Biochemist: The target is GDP-mannose pyrophosphatase from Alphaproteobacteria: MRDRVPDPGERPPVTDQTPDIVATATRVTYENRWMRVREDAIRRRDGSPGIYGVVEKDDFTLVVPIHDDGSVELVQQYRYPVGERLWEFPMGMWGPRGTDPLVVAAHELREETGLVATHLRHVGTMFEAPGTMNQGAHIVLATGLTRGEAALETEEQDLISRRIPRPEFDRMIRDGEIRDAITMAAWGLLLVKGLVKP

The starting nanobody is: DVQLVESGGGLVQPGGSLRLSCAASGFTISTNIVGWFRQAPGKEREFIGAIEGEIGEIFYAVSEKGRFTISRDNSKNTLYLQMNSLRPEDTAVYYCAALLSNPPLGELTLYWGQGTLVTVSS

Co-folded model of the target and the binder:
Amino acid sequence: MRDRVPDPGERPPVTDQTPDIVATATRVTYENRWMRVREDAIRRRDGSPGIYGVVEKDDFTLVVPIHDDGSVELVQQYRYPVGERLWEFPMGMWGPRGTDPLVVAAHELREETGLVATHLRHVGTMFEAPGTMNQGAHIVLATGLTRGEAALETEEQDLISRRIPRPEFDRMIRDGEIRDAITMAAWGLLLVKGLVKP
Amino acid sequence: DVQLVESGGGLVQPGGSLRLSCAASGFTISTNIVGWFRQAPGKEREFIGAIEGEIGEIFYAVSEKGRFTISRDNSKNTLYLQMNSLRPEDTAVYYCAALLSNPPLGELTLYWGQGTLVTVSS
């Protein structure tokens, strides 16, 4: 049995993890093919009632592509909810729920950038916005890169990719040109784990 | 044990065609990314193209359009490279490769065959 990469929502049990808030009723208020919104009636630890809105989305995979010279690969695309084009590491979903995040990473990297990695490593998981949604992310480091054809989806036709030298990447973060939180968090995880040079 | 064994290389005249085969064992090609690379004398290994997992989507290097076709036979666990309109610059060792799980490390790593030589000369 292969060692599996844990899903972001899959955590070992922690002793003393008694829920501080429990649901007493649940209602789906909106749903489409990308997300599901529910409103829960809840009870807090002190017995007080409340309401909690939750956005449900499937987990995604984010790929950090690092070229042999230390350059990174970024994509830029229009993010409709904020009305801007953002620089990000490649990310997305692919395949049936439960597909190995490393396989998802290889697919998304190739589809968005055309890059083929000869090595991919799962480096961790994180939550996107756990105060409002249950969506998690797998963070994958990709190295040994070669370039093939990209295969952008219809929803991604505005997407471009670019190889960014490391000093420029650092400047883009420092100067606020990169504003995607999970892109910066993924880089931070790699830095702290010692998988990239400071 | 993972093995990739290429065959079908040889000498061919310019304008000719050649079909390479890659017999895989120790893993299933239909659920993994498998593809072809080549290495000409004195050059770095060059990506040609690959078939992606269960869906079977095929993608090629940007420079490689129209002359080479990748296919697979899942019942034989075999990957193919059909090469048409061959030119002397296609002379290289051709490698089959698969991106496979390394379970103890939580990684995917490219596994290589030993290669098959294709020589295109008049």

Structural biologist: Every structure and effect on binding here is computed, not measured.

Biochemist: Numbering sequentially along each chain, what does Ile33→Phe + Ser101→Phe do to the nanobody?

Structural biologist: It is predicted to impair binding severely. Originally, Ile33 in CDR1 only grazes target Ala106, and Ser101 in CDR3 has no stable partner. The two rings may be too bulky, but the mutant cannot be placed reliably, so that is a guess. The starting design remains the running best.

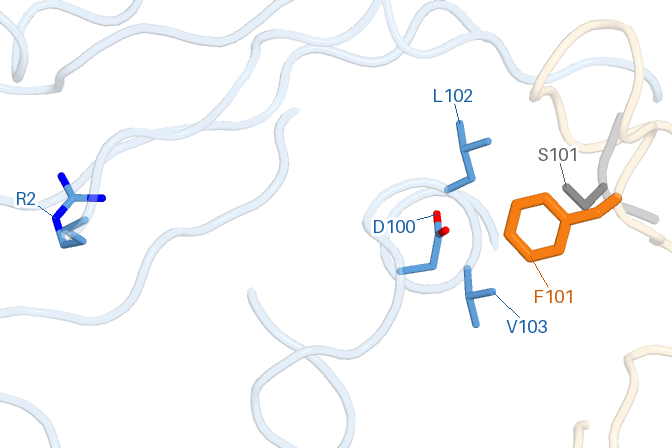
Ser101→Phe near target Asp100, Leu102 and Val103, with the old side chain gray, the new one orange and target residues blue. Here and below, any dashes link polar atoms that lie close in one sampled model; the text follows the consensus of the predictions, so the two can differ.

Biochemist: What about Glu107→Ile + Leu110→Ser in CDR3?

Structural biologist: This pair is also predicted to impair binding greatly, leaving no dependable pose. Glu107 hydrogen-bonds to target His119 and lies against it and Arg121. Leu110 rests on target Thr118, and their backbones pair. The replacements probably sacrifice both a polar contact and nonpolar packing.

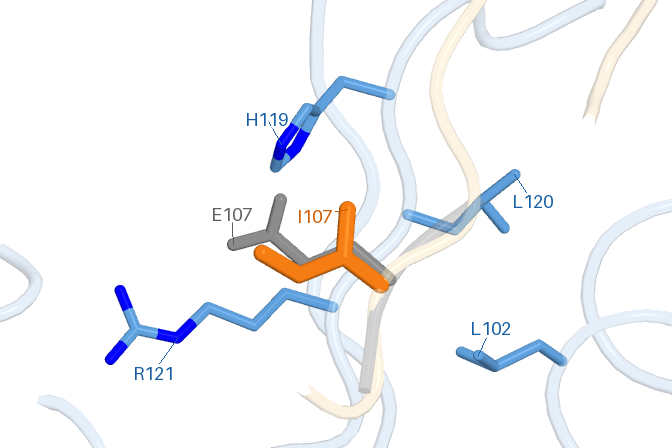
Glu107→Ile beside target His119 and Arg121.

Biochemist: And Thr31→Glu + Leu99→Tyr + Leu108→Met?

Structural biologist: That mutant is predicted to improve binding and becomes the running best. In CDR3, Leu99 touched only target Leu120, whereas tyrosine also reaches Ala106 and Ala117 and hydrogen-bonds to the Ala117 backbone. Met108 preserves leucine's packing against target Leu102, Val103 and Leu120, and its backbone bond to Leu120. Position 31 in CDR1 makes no lasting contact either way.

The pose also shifts. Binder Ile33 meets target Val103, framework Phe37 meets Val116, and framework Phe47 trades Gly148 for Arg110, while binder Glu52 and Glu57 lose their salt bridges to Arg110. Tyrosine is a plausible contributor, but its effect isn't isolated.

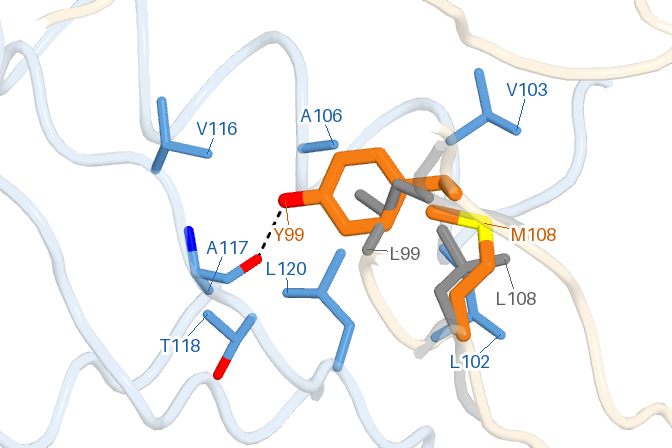
Leu99→Tyr + Leu108→Met among target Leu102, Val103, Ala106, Ala117 and Leu120.

Biochemist: From there, how does Glu52→Tyr + Met108→Leu + Thr109→Val fare?

Structural biologist: It is predicted to impair binding sharply. In CDR2, Tyr52 keeps glutamate's contact with target Trp94 and adds Val103 and His107. In CDR3, Val109 settles against target His119, where threonine only brushed Thr118 and His119. Leu108 keeps the backbone bond but loses target Val103. That loss may matter, though the contacts hardly explain so large a drop.

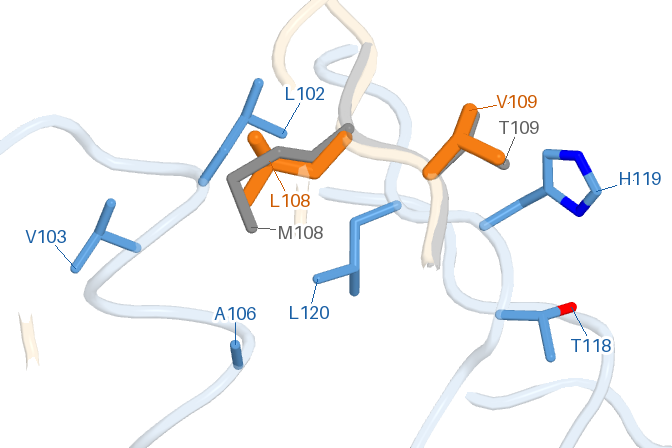
Met108→Leu + Thr109→Val near target Val103, His119 and Leu120.

Biochemist: What happens with Tyr99→Phe + Gly106→Asp + Met108→Val?

Structural biologist: Together they are predicted to impair binding heavily, and no trustworthy pose emerges. Phenylalanine lacks the hydroxyl for bonding to target Ala117, and valine has less reach than methionine. Gly106 pairs its backbone with target His122, perhaps in a conformation that suits aspartate poorly. Any of these could be responsible.

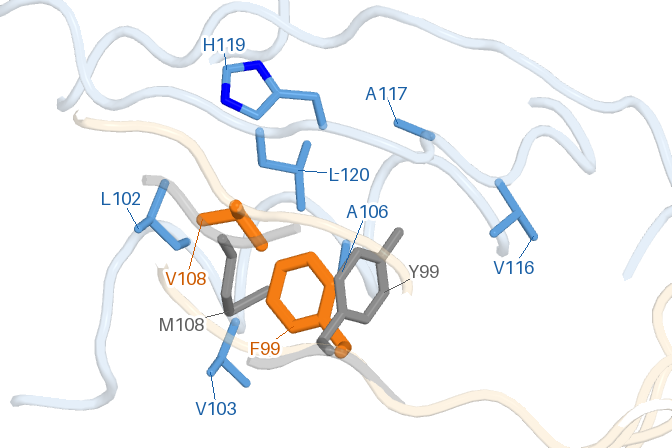
Tyr99→Phe + Met108→Val laid onto the earlier pose, near target Val103, Ala117 and Leu120.

Biochemist: And Ile33→Leu + Ile55→Val + Glu57→Leu?

Structural biologist: These are predicted to impair binding. Leu33 only skims target Val103, which isoleucine sat against. In CDR2, the shorter Val55 gives up target Trp94 and Pro96, while Leu57 touches Trp94 as glutamate did. Binder Phe59 moves from target Arg110 to Trp94, and binder Phe47 and Glu52 lose Val116 and Trp94, respectively. Packing seems to loosen in several places.

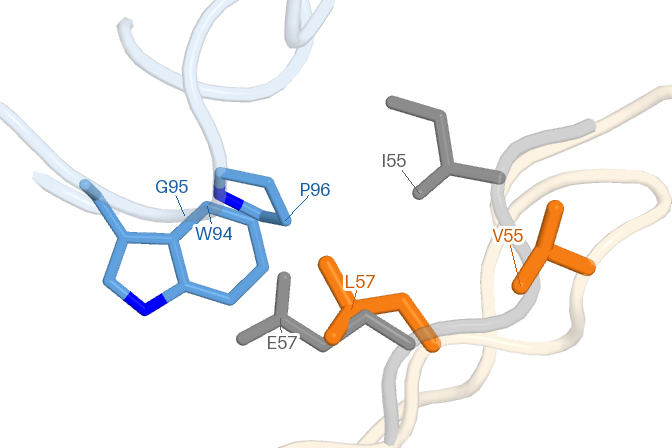
Ile55→Val + Glu57→Leu by target Trp94 and Pro96, with the old binder laid onto the new pose.

Biochemist: How about Tyr99→Glu + Thr109→Gln?

Structural biologist: The pair is predicted to impair binding greatly, with the complex left uncertain. Thr109 had little contact to lose, but Tyr99 lay against target Ala106, Ala117 and Leu120. A carboxylate would probably be costly to bury on that nonpolar patch.

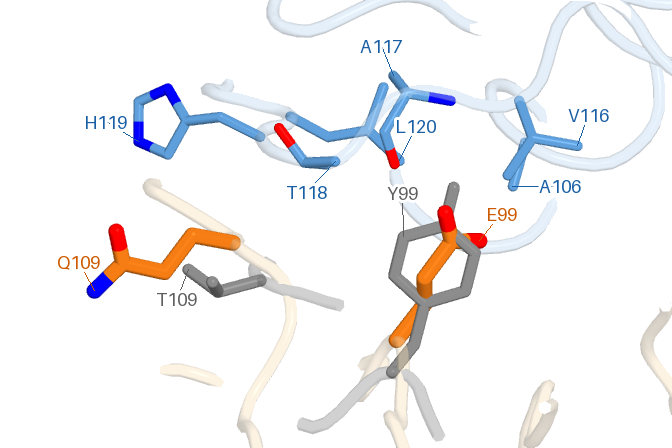
Tyr99→Glu + Thr109→Gln near target Ala106, Ala117, His119 and Leu120.

Biochemist: What does Glu57→Met + Leu110→Ile do?

Structural biologist: It is predicted to impair binding severely. Glu57 touched target Trp94, and Leu110 held Thr118 through both side chain and backbone. Isoleucine branches closer to the backbone and might disturb that pairing, but there is no credible pose to confirm it.

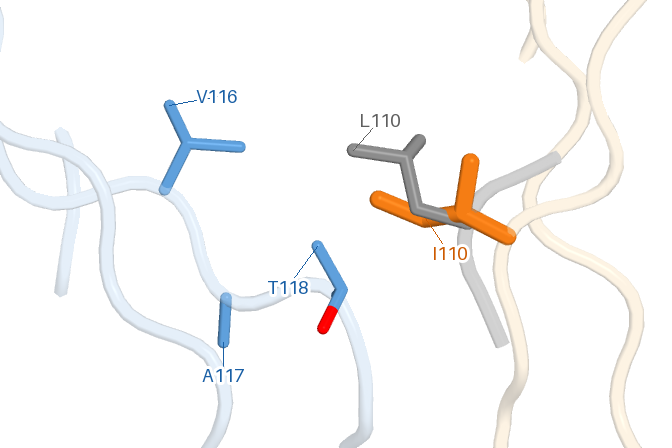
Leu110→Ile beside target Val116, Ala117 and Thr118.

Biochemist: And Glu52→Asp + Glu57→Lys?

Structural biologist: This CDR2 pair is predicted to improve binding, so both join the running best. Both glutamates leaned on target Trp94. Now Asp52 hydrogen-bonds to target His107, Lys57 has no regular partner, and binder Phe59 picks up Trp94. The shorter acid may fit the histidine better, and lysine may ease repulsion within the loop, but their contributions can't be separated.

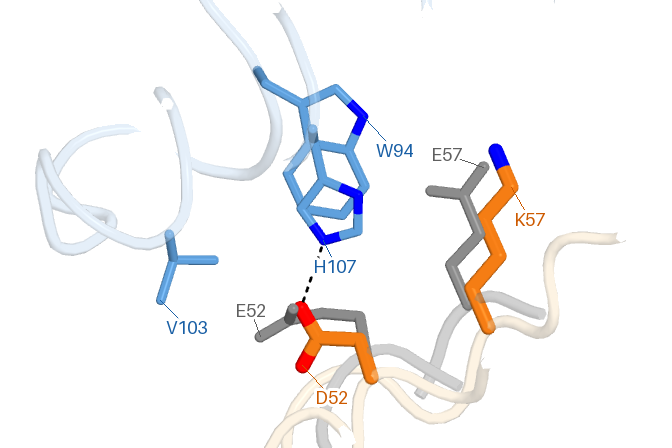
Glu52→Asp + Glu57→Lys with target Trp94, Val103 and His107.

Biochemist: On that background, what about Tyr99→Asn + Leu110→Ile?

Structural biologist: That mutant is predicted to impair binding drastically, and its placement is unreliable. Asparagine is probably too small and polar to cover target Ala106, Ala117 and Leu120 as tyrosine does. Isoleucine may again unsettle the pairing with target Thr118.

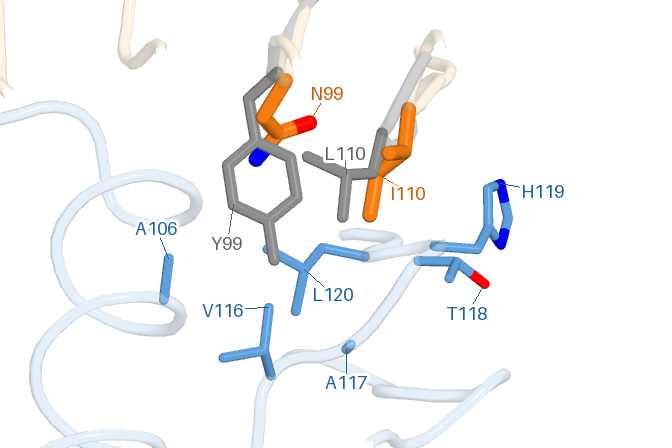
Tyr99→Asn + Leu110→Ile laid onto the earlier pose, near target Ala117, Thr118 and Leu120.

Biochemist: How does Glu54→Lys + Pro104→Glu fare?

Structural biologist: It is predicted to improve binding, and both replacements carry forward. Neither position 54 in CDR2 nor 104 in CDR3 touches the target consistently, before or after, so contacts don't explain the gain. Longer-range electrostatics or altered loop flexibility could contribute.

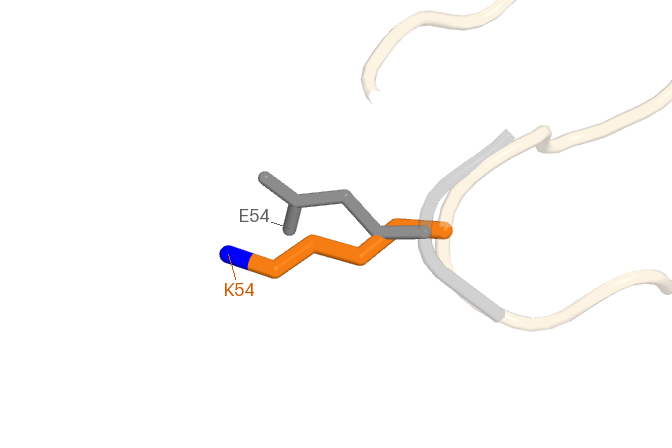
Glu54→Lys, with no target residue close enough to draw.

Biochemist: And Met108→Leu + Thr109→Phe?

Structural biologist: Those are predicted to impair binding by a wide margin. Phe109 lies against target His119, which threonine scarcely reached, while Leu108 retains Leu102 and Leu120 but drops Val103. Methionine's longer, unbranched chain may span this patch better in the current pose.

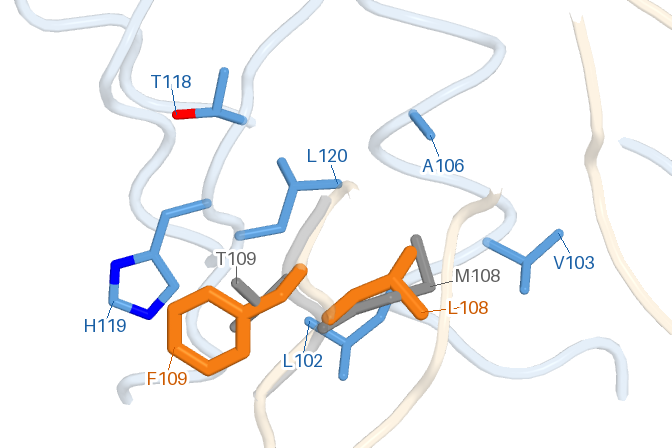
Met108→Leu + Thr109→Phe near target Leu102, Val103, His119 and Leu120.

Biochemist: What comes of Ile55→Leu + Ser101→Leu?

Structural biologist: Predicted binding is essentially unchanged, so the running best stands. Leu55 keeps target Trp94 and adds Pro96. Leu101 rests against target Asp100 and Leu102, where serine just grazed Asp100. Extra contact at these positions brings no evident benefit.

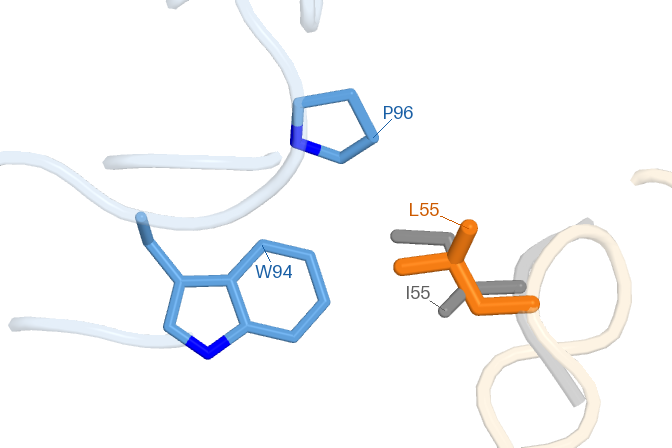
Ile55→Leu beside target Trp94 and Pro96.

Biochemist: What about Lys57→Ile + Tyr99→Leu + Met108→Leu?

Structural biologist: The combination is predicted to impair binding severely, with no convincing pose. Lys57 had no stable contact, but removing Tyr99 forfeits the hydrogen bond to target Ala117, and replacing Met108 may cost Val103. Both leucines made contacts in the starting design, so their fit may depend on the surrounding sequence.

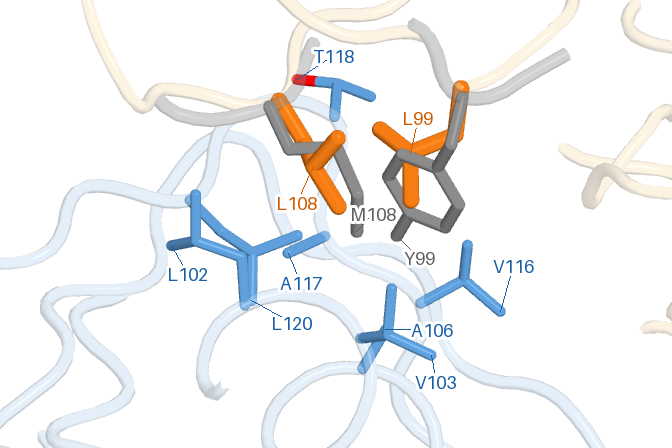
Tyr99→Leu + Met108→Leu among target Val103, Ala106, Ala117 and Leu120.

Biochemist: And Met108→Leu + Thr109→Tyr?

Structural biologist: This is predicted to impair binding greatly. Tyr109 gains packing and a hydrogen bond with target His119, yet Leu108 again misses Val103. Valine, phenylalanine and tyrosine at 109 all come paired with Leu108, so the fault could lie at either position.

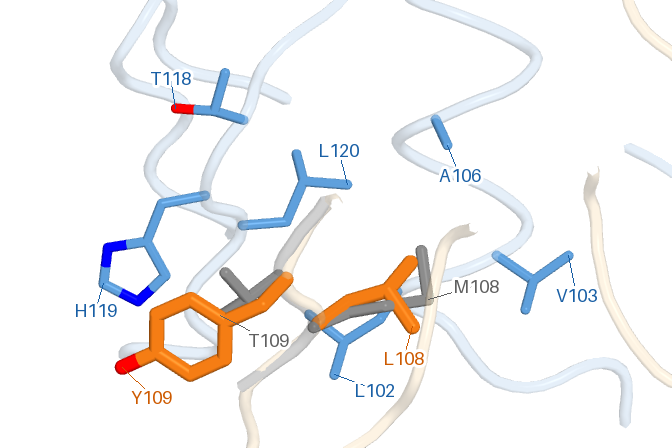
Met108→Leu + Thr109→Tyr near target Val103, His119 and Leu120.

Biochemist: Which design is best overall?

Structural biologist: The one carrying Thr31→Glu + Glu52→Asp + Glu54→Lys + Glu57→Lys + Leu99→Tyr + Pro104→Glu + Leu108→Met. It is predicted to improve binding greatly over the start, with a confidently modelled interface: DVQLVESGGGLVQPGGSLRLSCAASGFTISENIVGWFRQAPGKEREFIGAIDGKIGKIFYAVSEKGRFTISRDNSKNTLYLQMNSLRPEDTAVYYCAAYLSNPELGEMTLYWGQGTLVTVSS

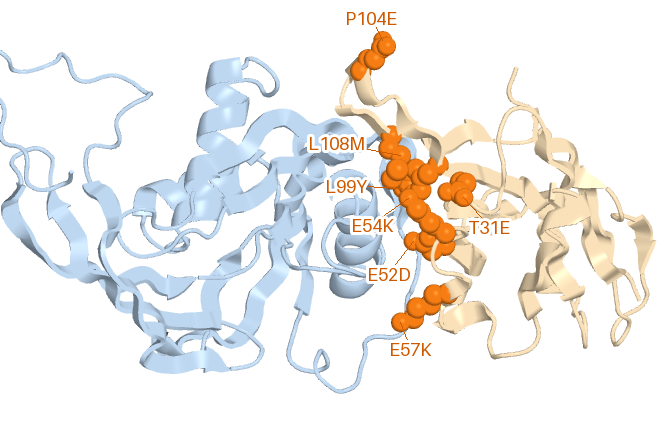
The final complex, with the target pale blue, the binder pale orange and side chains that differ from the start as orange spheres.

Biochemist: So what does this target want from a binder?

Structural biologist: The predictions favor a CDR3 that runs along the target's strand, with binder Gly106, Met108 and Leu110 bonding backbone to backbone with His122, Leu120 and Thr118. They favor tyrosine at 99, for nonpolar packing plus a hydrogen bond to target Ala117, flexible methionine at 108 across target Leu102, Val103 and Leu120, and glutamate at 107 beside target His119 and Arg121.

Around that core, they favor a short acid at 52 for target His107, aliphatic Ile33 and Ile55 against target His107 and Trp94, and aromatic Phe37, Phe47 and Phe59 over target Val116, Arg110 and His107.

They disfavor mutants that replace Tyr99 or alter binder positions 106 to 110, even conservatively, and added bulk at 101 or 109 shows no benefit. Since every mutant combines replacements, these preferences for individual positions remain inferences.